The target was a helix-turn-helix transcriptional regulator from Pedobacter.

Target sequence: MSKKEKTAKTEYAERLRAFRKMAEVSQENLAKALAVHQPYIASIEAGNVSIGIDKLEEIAAYFGIKYYKFADPEYPIPPKMELRENIEKYVRSTQTEPGYLKDESRTFAKHIDALLETDFLNEFKTAKEIALACKKRFDVDIEAFRVTDILSRQPRKNLLDVIKPETGKFNRYRLKTANPAKS

Starting minibinder sequence: GMTEDERQLVFEEVIDAAEGAPTRREIGRIKHAIAARRGLTFSPEDRYAYDVVLDHVLDEAAAKR

Computed backbone of the complex, before any changes:
């Protein structure tokens, strides 16, 4: 009974949304990667658009699977890390920007910059301690390797002293010029 | 895969060892050497973090010319 109500449009809408949600990619970032406008992706996910076979193949290629596996509701959705790996390969091969990685880096950098304006980095801290401070102060989850990436690039690299200890110990970072703790 | 701490240690060491404008192949060799010395194996989850390291090293190399 319920099976007769599903159309191809409805099934593709559900598949696209499920894949996109698993990969944690916005409709806008998906649209950018496929060189379409975000309202087109929204219309597909609403079940309002017939997808041509060439477009279906492009969508499947973005997620790194064959079009007939993307279209198969019985084929399990790959795990997030596999999907993100495939998206990264697609972005590199098409010379598009991943969007979500770039947006995340700018967001993380803003919070790290906020810490740099305080006295927090007047003393040496590990990247993990900096990430925990971002969680505590801003409720933002930043992985330590992202902190290291941001602090080891210009312009922030020039603002910092770095202790690079012996094997088995983490690097530590502090401001070259301490901020005032009190006036 | 690696624990969060193991990933962070490898990441910091790869950045240091890869200084000097290496190629993608050289960065790969450096990554493998560091992981092998530490008795670690990359998983798919670790590869995503490593791609951030790779982009970092290549961007810095391009900036130096």

Nothing was measured in the laboratory; every structure and every effect on binding was a model's prediction.

## Trial 1: K31W

Predicted binding to the target, given K31W, dropped below that of the starting design. K31, on the binder's second helix, had no steady contact with the target, and the tryptophan variant could not be placed with confidence. The contacts therefore did not explain the cost of trading a flexible, charged side chain for a bulky aromatic one. The starting design remained the template, the best design so far and the basis for the next edit.

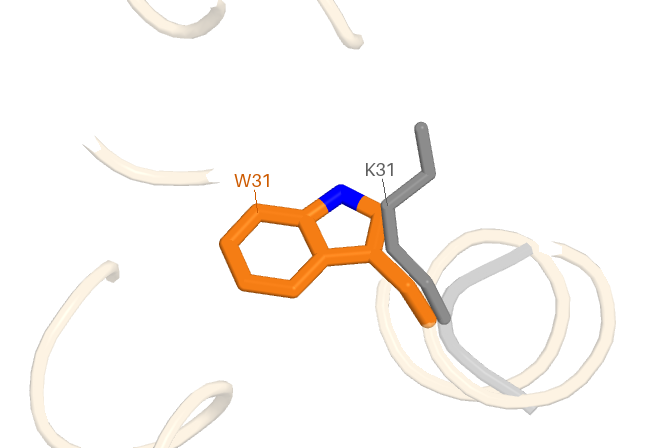
K31W is laid onto the earlier pose, with the old side chain gray and the new one orange; target residues, blue in close-ups, are too distant to be drawn here. Dashes in these pictures mark polar contacts in a single prediction; only those that persist from model to model count as bonds in the text.

## Trial 2: F11I and E12A

When F11I and E12A were introduced into the template, predicted binding declined. On the binder's first helix, F11 had rested against target F145, T148 and D149, while E12 had touched target N171 and hydrogen-bonded to its backbone. The variant gave no reliable pose. Isoleucine lacks the broad aromatic face, and alanine has no side-chain group for hydrogen bonding, so either edit could have been responsible. Neither was kept.

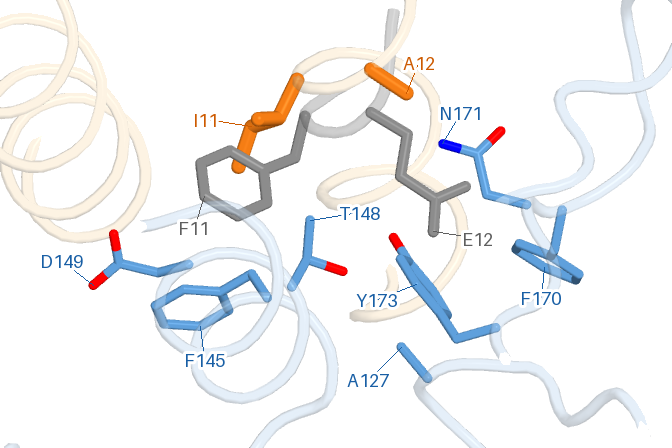
F11I and E12A are laid onto the earlier pose, among target residues including F145, T148, D149 and N171.

## Trial 3: E12D

In the E12D variant, modelled recognition of the target was poorer, and the binder's placement was uncertain. Aspartate keeps the charge of glutamate but is shorter by one methylene group. Negative charge alone thus seemed insufficient at binder position 12, where the side chain may have needed its full length to reach the backbone of target N171. The template kept E12.

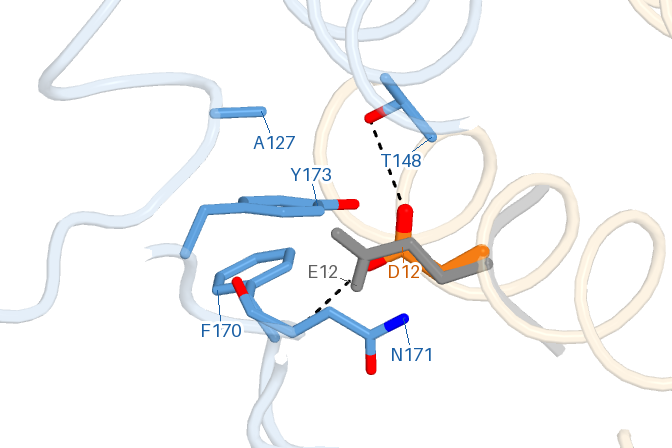
E12D is shown with target A127, T148, F170, N171 and Y173.

## Trial 4: D5R and E12Y

With D5R and E12Y, the binder was predicted to hold the target less firmly. D5, early in the binder's first helix, had formed a salt bridge with target K128 and leaned on target F170. Arginine reversed the charge facing that lysine, while tyrosine put a rigid ring where glutamate had met target N171. Either change could plausibly have done harm, but they were tested together and no dependable pose emerged. Both were discarded.

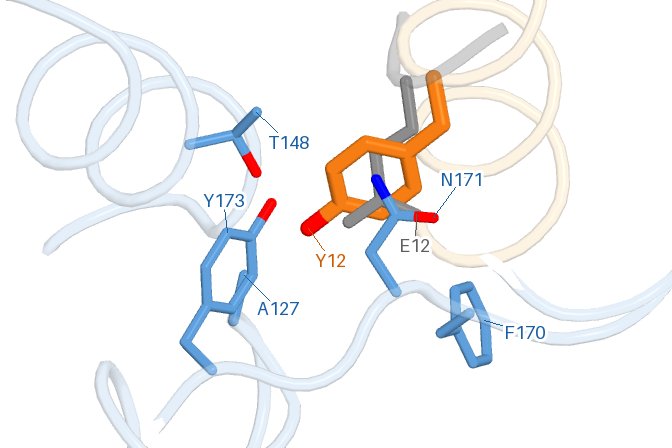
E12Y is laid onto the earlier pose beside target A127, T148, F170, N171 and Y173.

## Trial 5: R38K

R38K likely made the design a tighter binder than the template, according to the model. R38, on the binder's second helix, had only grazed target T167 and G168, and the lysine made no steady contact. The pose shifted, however: binder E12 gained a hydrogen bond to target T148, and binder H56 settled against target D149, although binder D55 also approached the like-charged target E97. Since the edit preserved charge and added no contact of its own, the benefit was probably indirect. R38K entered the template.

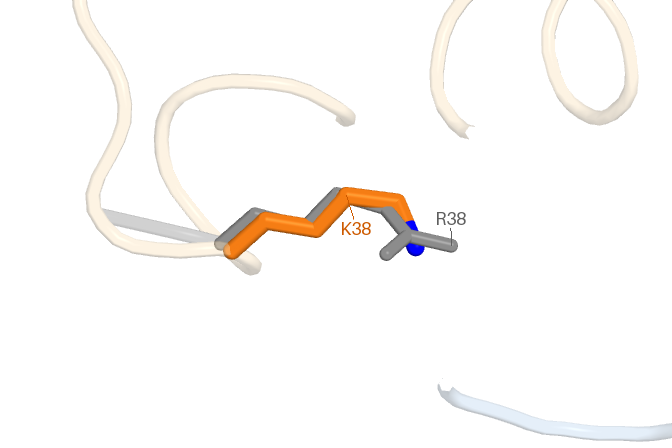
R38K is shown with the old binder laid onto the new pose and no target residue near enough to draw.

## Trial 6: V52A

V52A was evaluated, and the predicted verdict was a loss. V52, on the binder's third helix, had nestled against target F145, R146 and D149, whereas alanine reached only F145. In the shifted pose, binder E12 came against target F170 but lost its hydrogen bonds to target T148 and Y173. The branched valine seemed to fill a space that a lone methyl group could not, and it was retained.

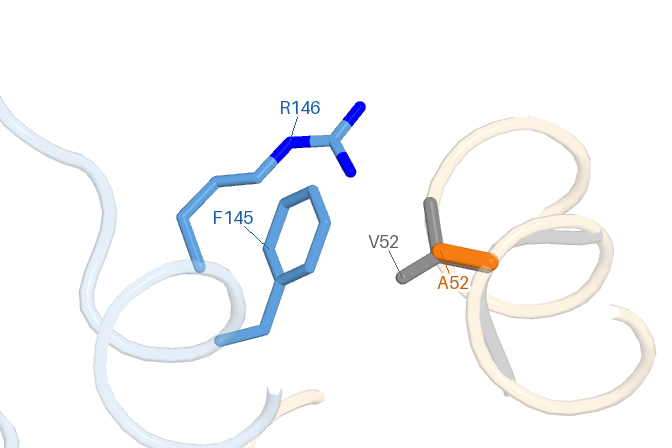
V52A is shown beside target F145 and R146, with the old binder laid onto the new pose.

## Trial 7: L9Q and R25E

Given L9Q and R25E, computed binding dropped. L9, on the binder's first helix, had lain against target K169 and F170. Glutamine still touched F170 and hydrogen-bonded to the backbone of target G168, but it gave up K169. The binder also moved, and its E12 lost the bonds to target T148 and Y173.

Position 25, on the binder's second helix, had no steady target contact with either charge. A polar bond may have been a poor exchange for leucine's nonpolar packing, though the charge reversal could not be ruled out. Neither edit was carried forward.

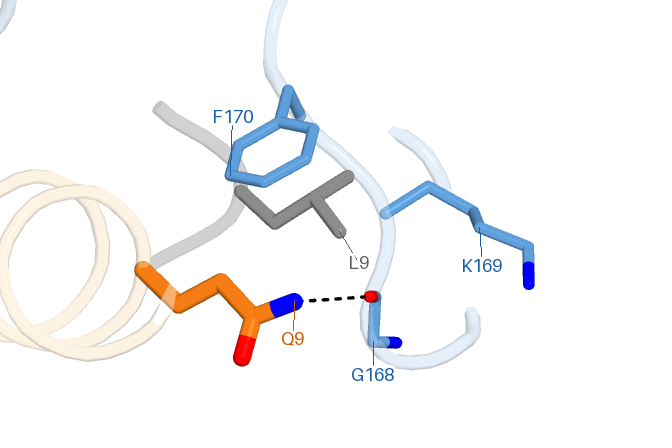
L9Q is shown with target G168, K169 and F170.

## Trial 8: A49E

When A49E was introduced into the template, modelled binding declined. A49, on the binder's third helix, had sat against target F145. Glutamate kept that contact but brought its negative charge close to target E143. As the pose adjusted, binder V52 lost its packing with target R146, as did binder H56 with target D149. Charge repulsion, perhaps with the added bulk, was a reasonable explanation, and alanine stayed.

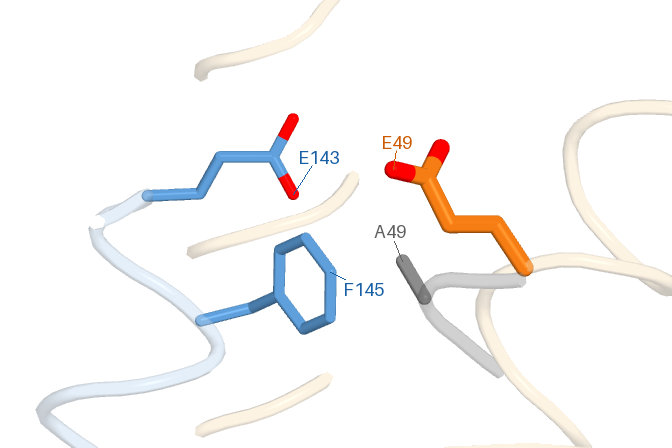
A49E is shown with target E143 and F145.

## Trial 9: R47K and V52L

In the variant carrying R47K and V52L, predicted recognition was poorer. Both edits lay on the binder's third helix. R47 had brushed target E88 and V91, while lysine found no steady partner. Leucine at position 52 kept target F145 but lost R146 and D149, just as alanine had. Binder E12 also lost its bond to target Y173, and binder H56 its packing with target D149.

That a smaller and a larger side chain shed the same contacts suggested that valine's shape mattered, although R47K may have contributed here. Both edits were set aside.

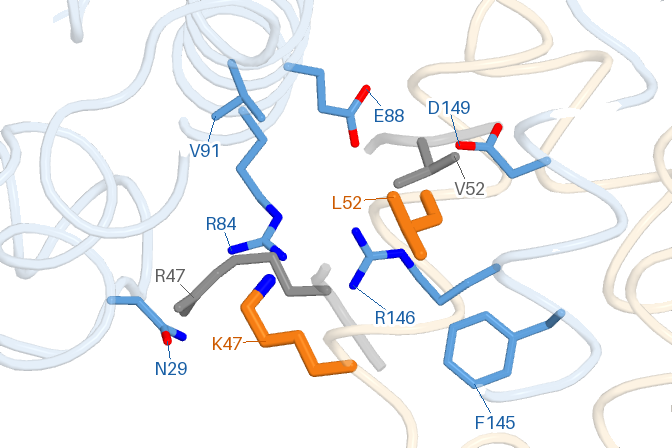
R47K and V52L are shown among target residues including E88, V91, F145, R146 and D149.

## Trial 10: K31I

With K31I, the binder was predicted to hold the target more firmly. Neither side chain at this second-helix position touched the target steadily, but the pose changed. Binder Q8 gained packing with target F145 and binder Y48 with target R146, while binder E12 lost its hydrogen bond to target T148. The edit may have altered how the helices were presented, though the contacts did not reveal why isoleucine helped where tryptophan had not. K31I joined R38K in the template.

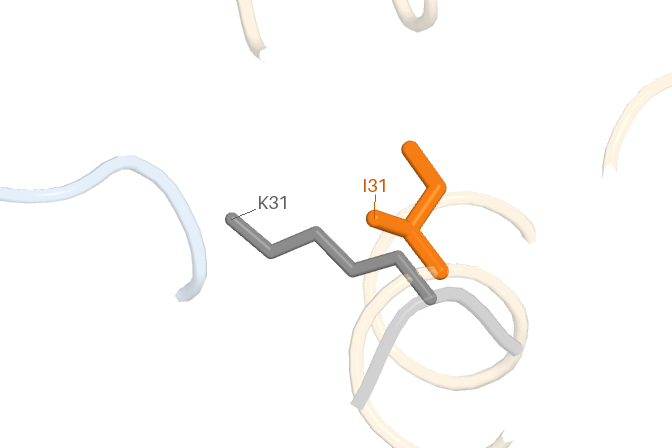
K31I is shown with the old binder laid onto the new pose and no target residue within drawing range.

## Trial 11: K38R

K38R was predicted to make the design a far looser binder than the template. Binder K38 had by now come into faint contact with target T167. The restored arginine had no steady partner, and binder Q8 lost its packing with target F145. These small changes hardly accounted for so large an effect, but the direction agreed with trial 5. Lysine, favored over arginine in both backgrounds, was kept.

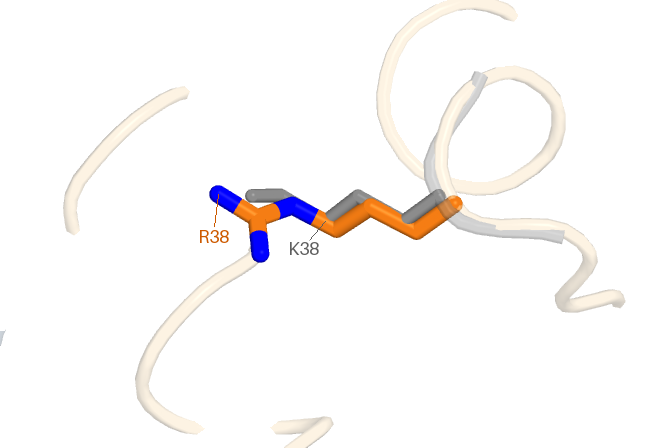
K38R is shown with the old binder laid onto the new pose and no target residue close enough to appear.

## Trial 12: Q8F

For Q8F, the computed verdict was a large loss. Q8, on the binder's first helix, had fitted among target A144, F145 and F170, hydrogen-bonding to target T148 and to the backbone of F145. The variant could not be positioned reliably. Although the site had aromatic neighbors, it probably needed glutamine's amide, since a phenyl ring is bulkier and cannot make those bonds. The template kept Q8.

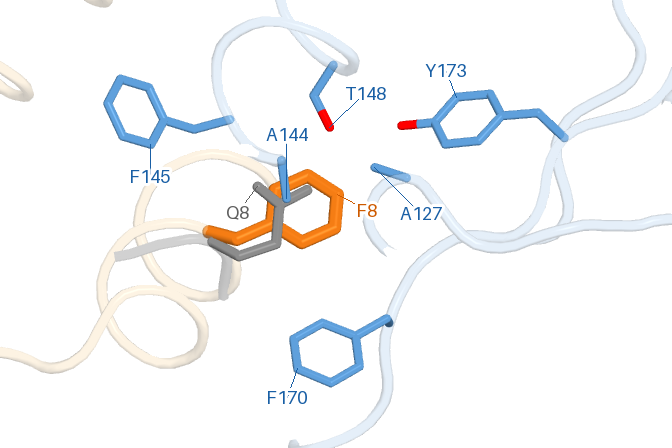
Q8F is laid onto the earlier pose, among target residues including A144, F145, T148 and F170.

## Trial 13: E12Q and I31W

Given E12Q and I31W, predicted binding rose sharply. Binder Q12 preserved the packing with target F170 and N171 and the bond to the N171 backbone, and it added a bond to the backbone of target K169. Glutamine has glutamate's reach, but its amide can donate hydrogen bonds as well as accept them, which suits an exposed loop backbone.

Binder W31, like I31, had no steady target contact. In the new pose, binder D55 rested on target L101 and formed salt bridges with target K102 and R153, while binder Q8 and E60 lost packing with target F145 and R153, respectively. E12Q offered the more direct explanation, and tryptophan at position 31 had been unfavorable in trial 1, but the background had changed and neither edit was isolated here. Both entered the template.

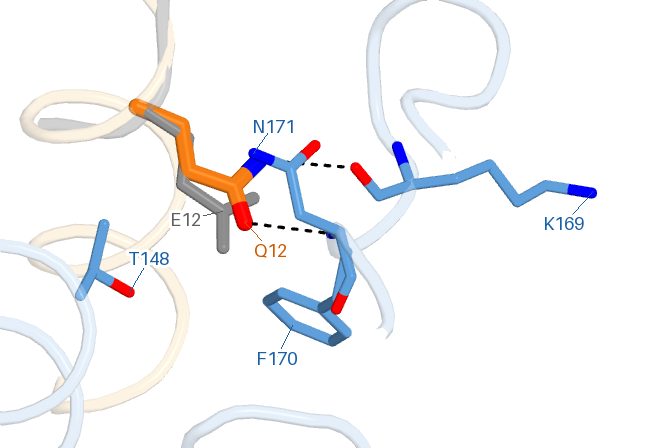
E12Q is shown with target T148, K169, F170 and N171, with the old binder laid onto the new pose.

## Trial 14: H56R

When H56R was introduced into the template, modelled binding declined steeply. H56, on the binder's third helix, had hydrogen-bonded to target D149 and fitted against target D149, S152 and R153. Arginine formed a salt bridge with D149 and hydrogen bonds to S152 and the D149 backbone, yet it lost the packing with D149 and placed its positive charge beside R153. Binder D55 also slipped off target L101. Repulsion and a poorer fit may have outweighed the new bonds, and histidine was retained.

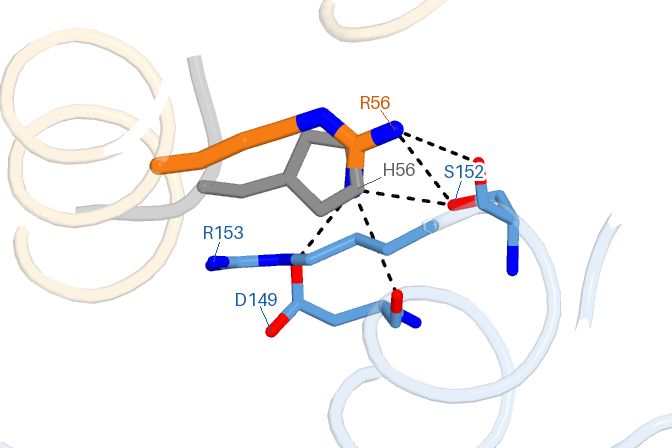
H56R is shown with target D149, S152 and R153, with the old binder laid onto the new pose.

## Trial 15: L54Y

In the L54Y variant, computed recognition of the target was poorer. L54, on the binder's third helix, had only skimmed target Q95, and tyrosine made no lasting contact. As the pose moved, binder E60 regained packing with target R153, but binder D55 lost its salt bridge to that residue and its contact with target L101. The larger ring may have disturbed the seating of this helix. The edit was dropped.

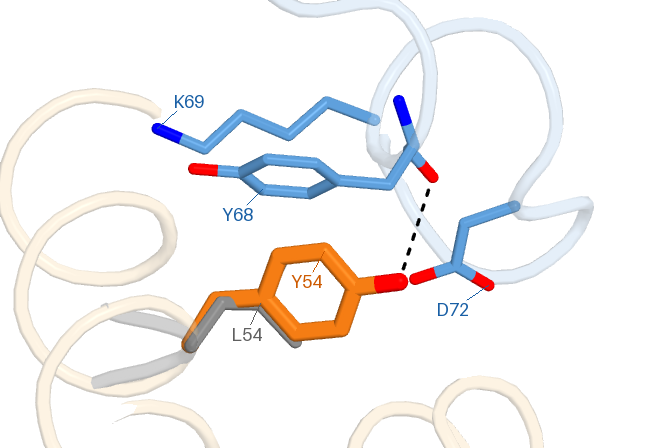
L54Y is shown with target Y68, K69 and D72, with the old binder laid onto the new pose.

## Trial 16: V10L and H56R

With V10L and H56R, the binder was predicted to hold the target far less firmly. Position 10, on the binder's first helix, had no steady target contact before or after. Binder R56 again bonded to target D149 and S152 while crowding the positive target R153, and binder D55 lost its contact with target L101 and its bridge to R153. The resemblance to trial 14 pointed to H56R, leaving the effect of V10L unknown. Neither was kept.

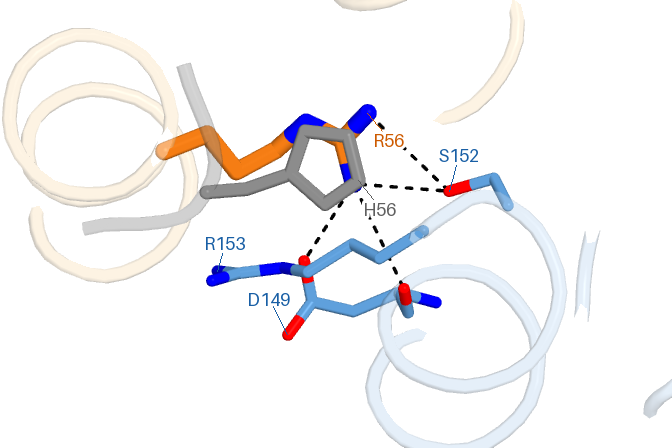
H56R appears beside target D149, S152 and R153, with the old binder laid onto the new pose.

## Trial 17: E13Q and H56R

E13Q and H56R likely made the design a far looser binder than the template, by the model's estimate. E13, on the binder's first helix, had made only glancing contact with target T167 and G168. No trustworthy pose was found, so the new contacts could not be read. Replacing the histidine beside target D149 and R153 was again the probable cause, and E13Q could not be judged separately. The template was unchanged.

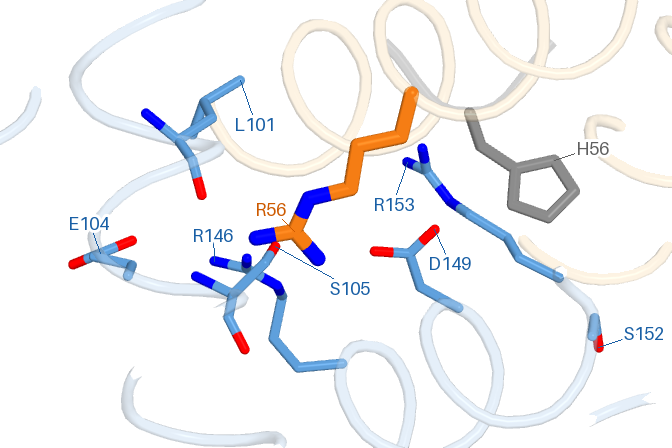
H56R is laid onto the earlier pose, among target residues including R146, D149, S152 and R153.

## The best design

The best design was that of trial 13, which differed from the start by E12Q, K31W and R38K. It was predicted to bind far better than the starting design, and its interface was modelled with confidence.

Final sequence: GMTEDERQLVFQEVIDAAEGAPTRREIGRIWHAIAARKGLTFSPEDRYAYDVVLDHVLDEAAAKR

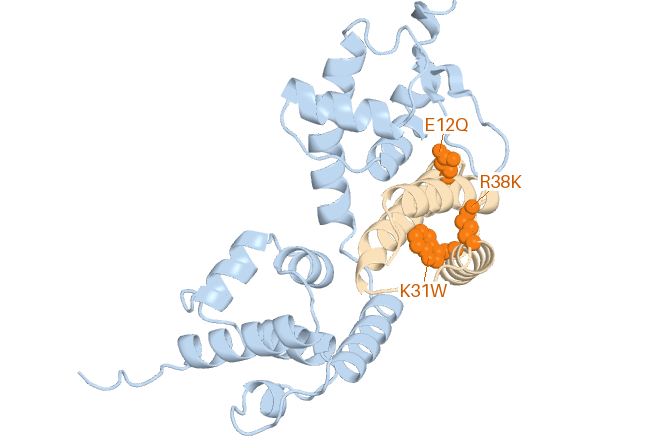
The whole final complex is shown with the target pale blue, the binder pale orange and the side chains that differ from the start as orange spheres.

## What the target wanted from a binder

The predictions favored an interface carried mainly by the binder's first and third helices. On the first, glutamines at positions 8 and 12 supplied hydrogen bonds, Q8 to target T148 and the F145 backbone, and Q12 to the backbone of target K169 and N171. The binder's nonpolar L9 and F11 covered target F170 and F145, respectively, and its acidic D5 and D16 paired with target K128 and K164.

On the third helix, the favored side chains were a small A49 and a compact, branched V52 against target F145, with H56 beside target D149 and R153. The binder's aromatic Y48 lay against target F145 and R146, and its acidic D55 and D59 met target K102 and R153, although these positions were never varied. On the second helix, lysine was preferred to arginine at position 38, and position 31 seemed to act indirectly, with isoleucine helpful alone and tryptophan part of a gain only alongside E12Q.

The predictions argued against shortening binder position 12, placing an aromatic ring at 8 or 54, resizing V52, and setting like charges beside target E143 or R153. Edits at binder positions 5, 9 and 11 also fared worse, though each was seen only as half of a pair.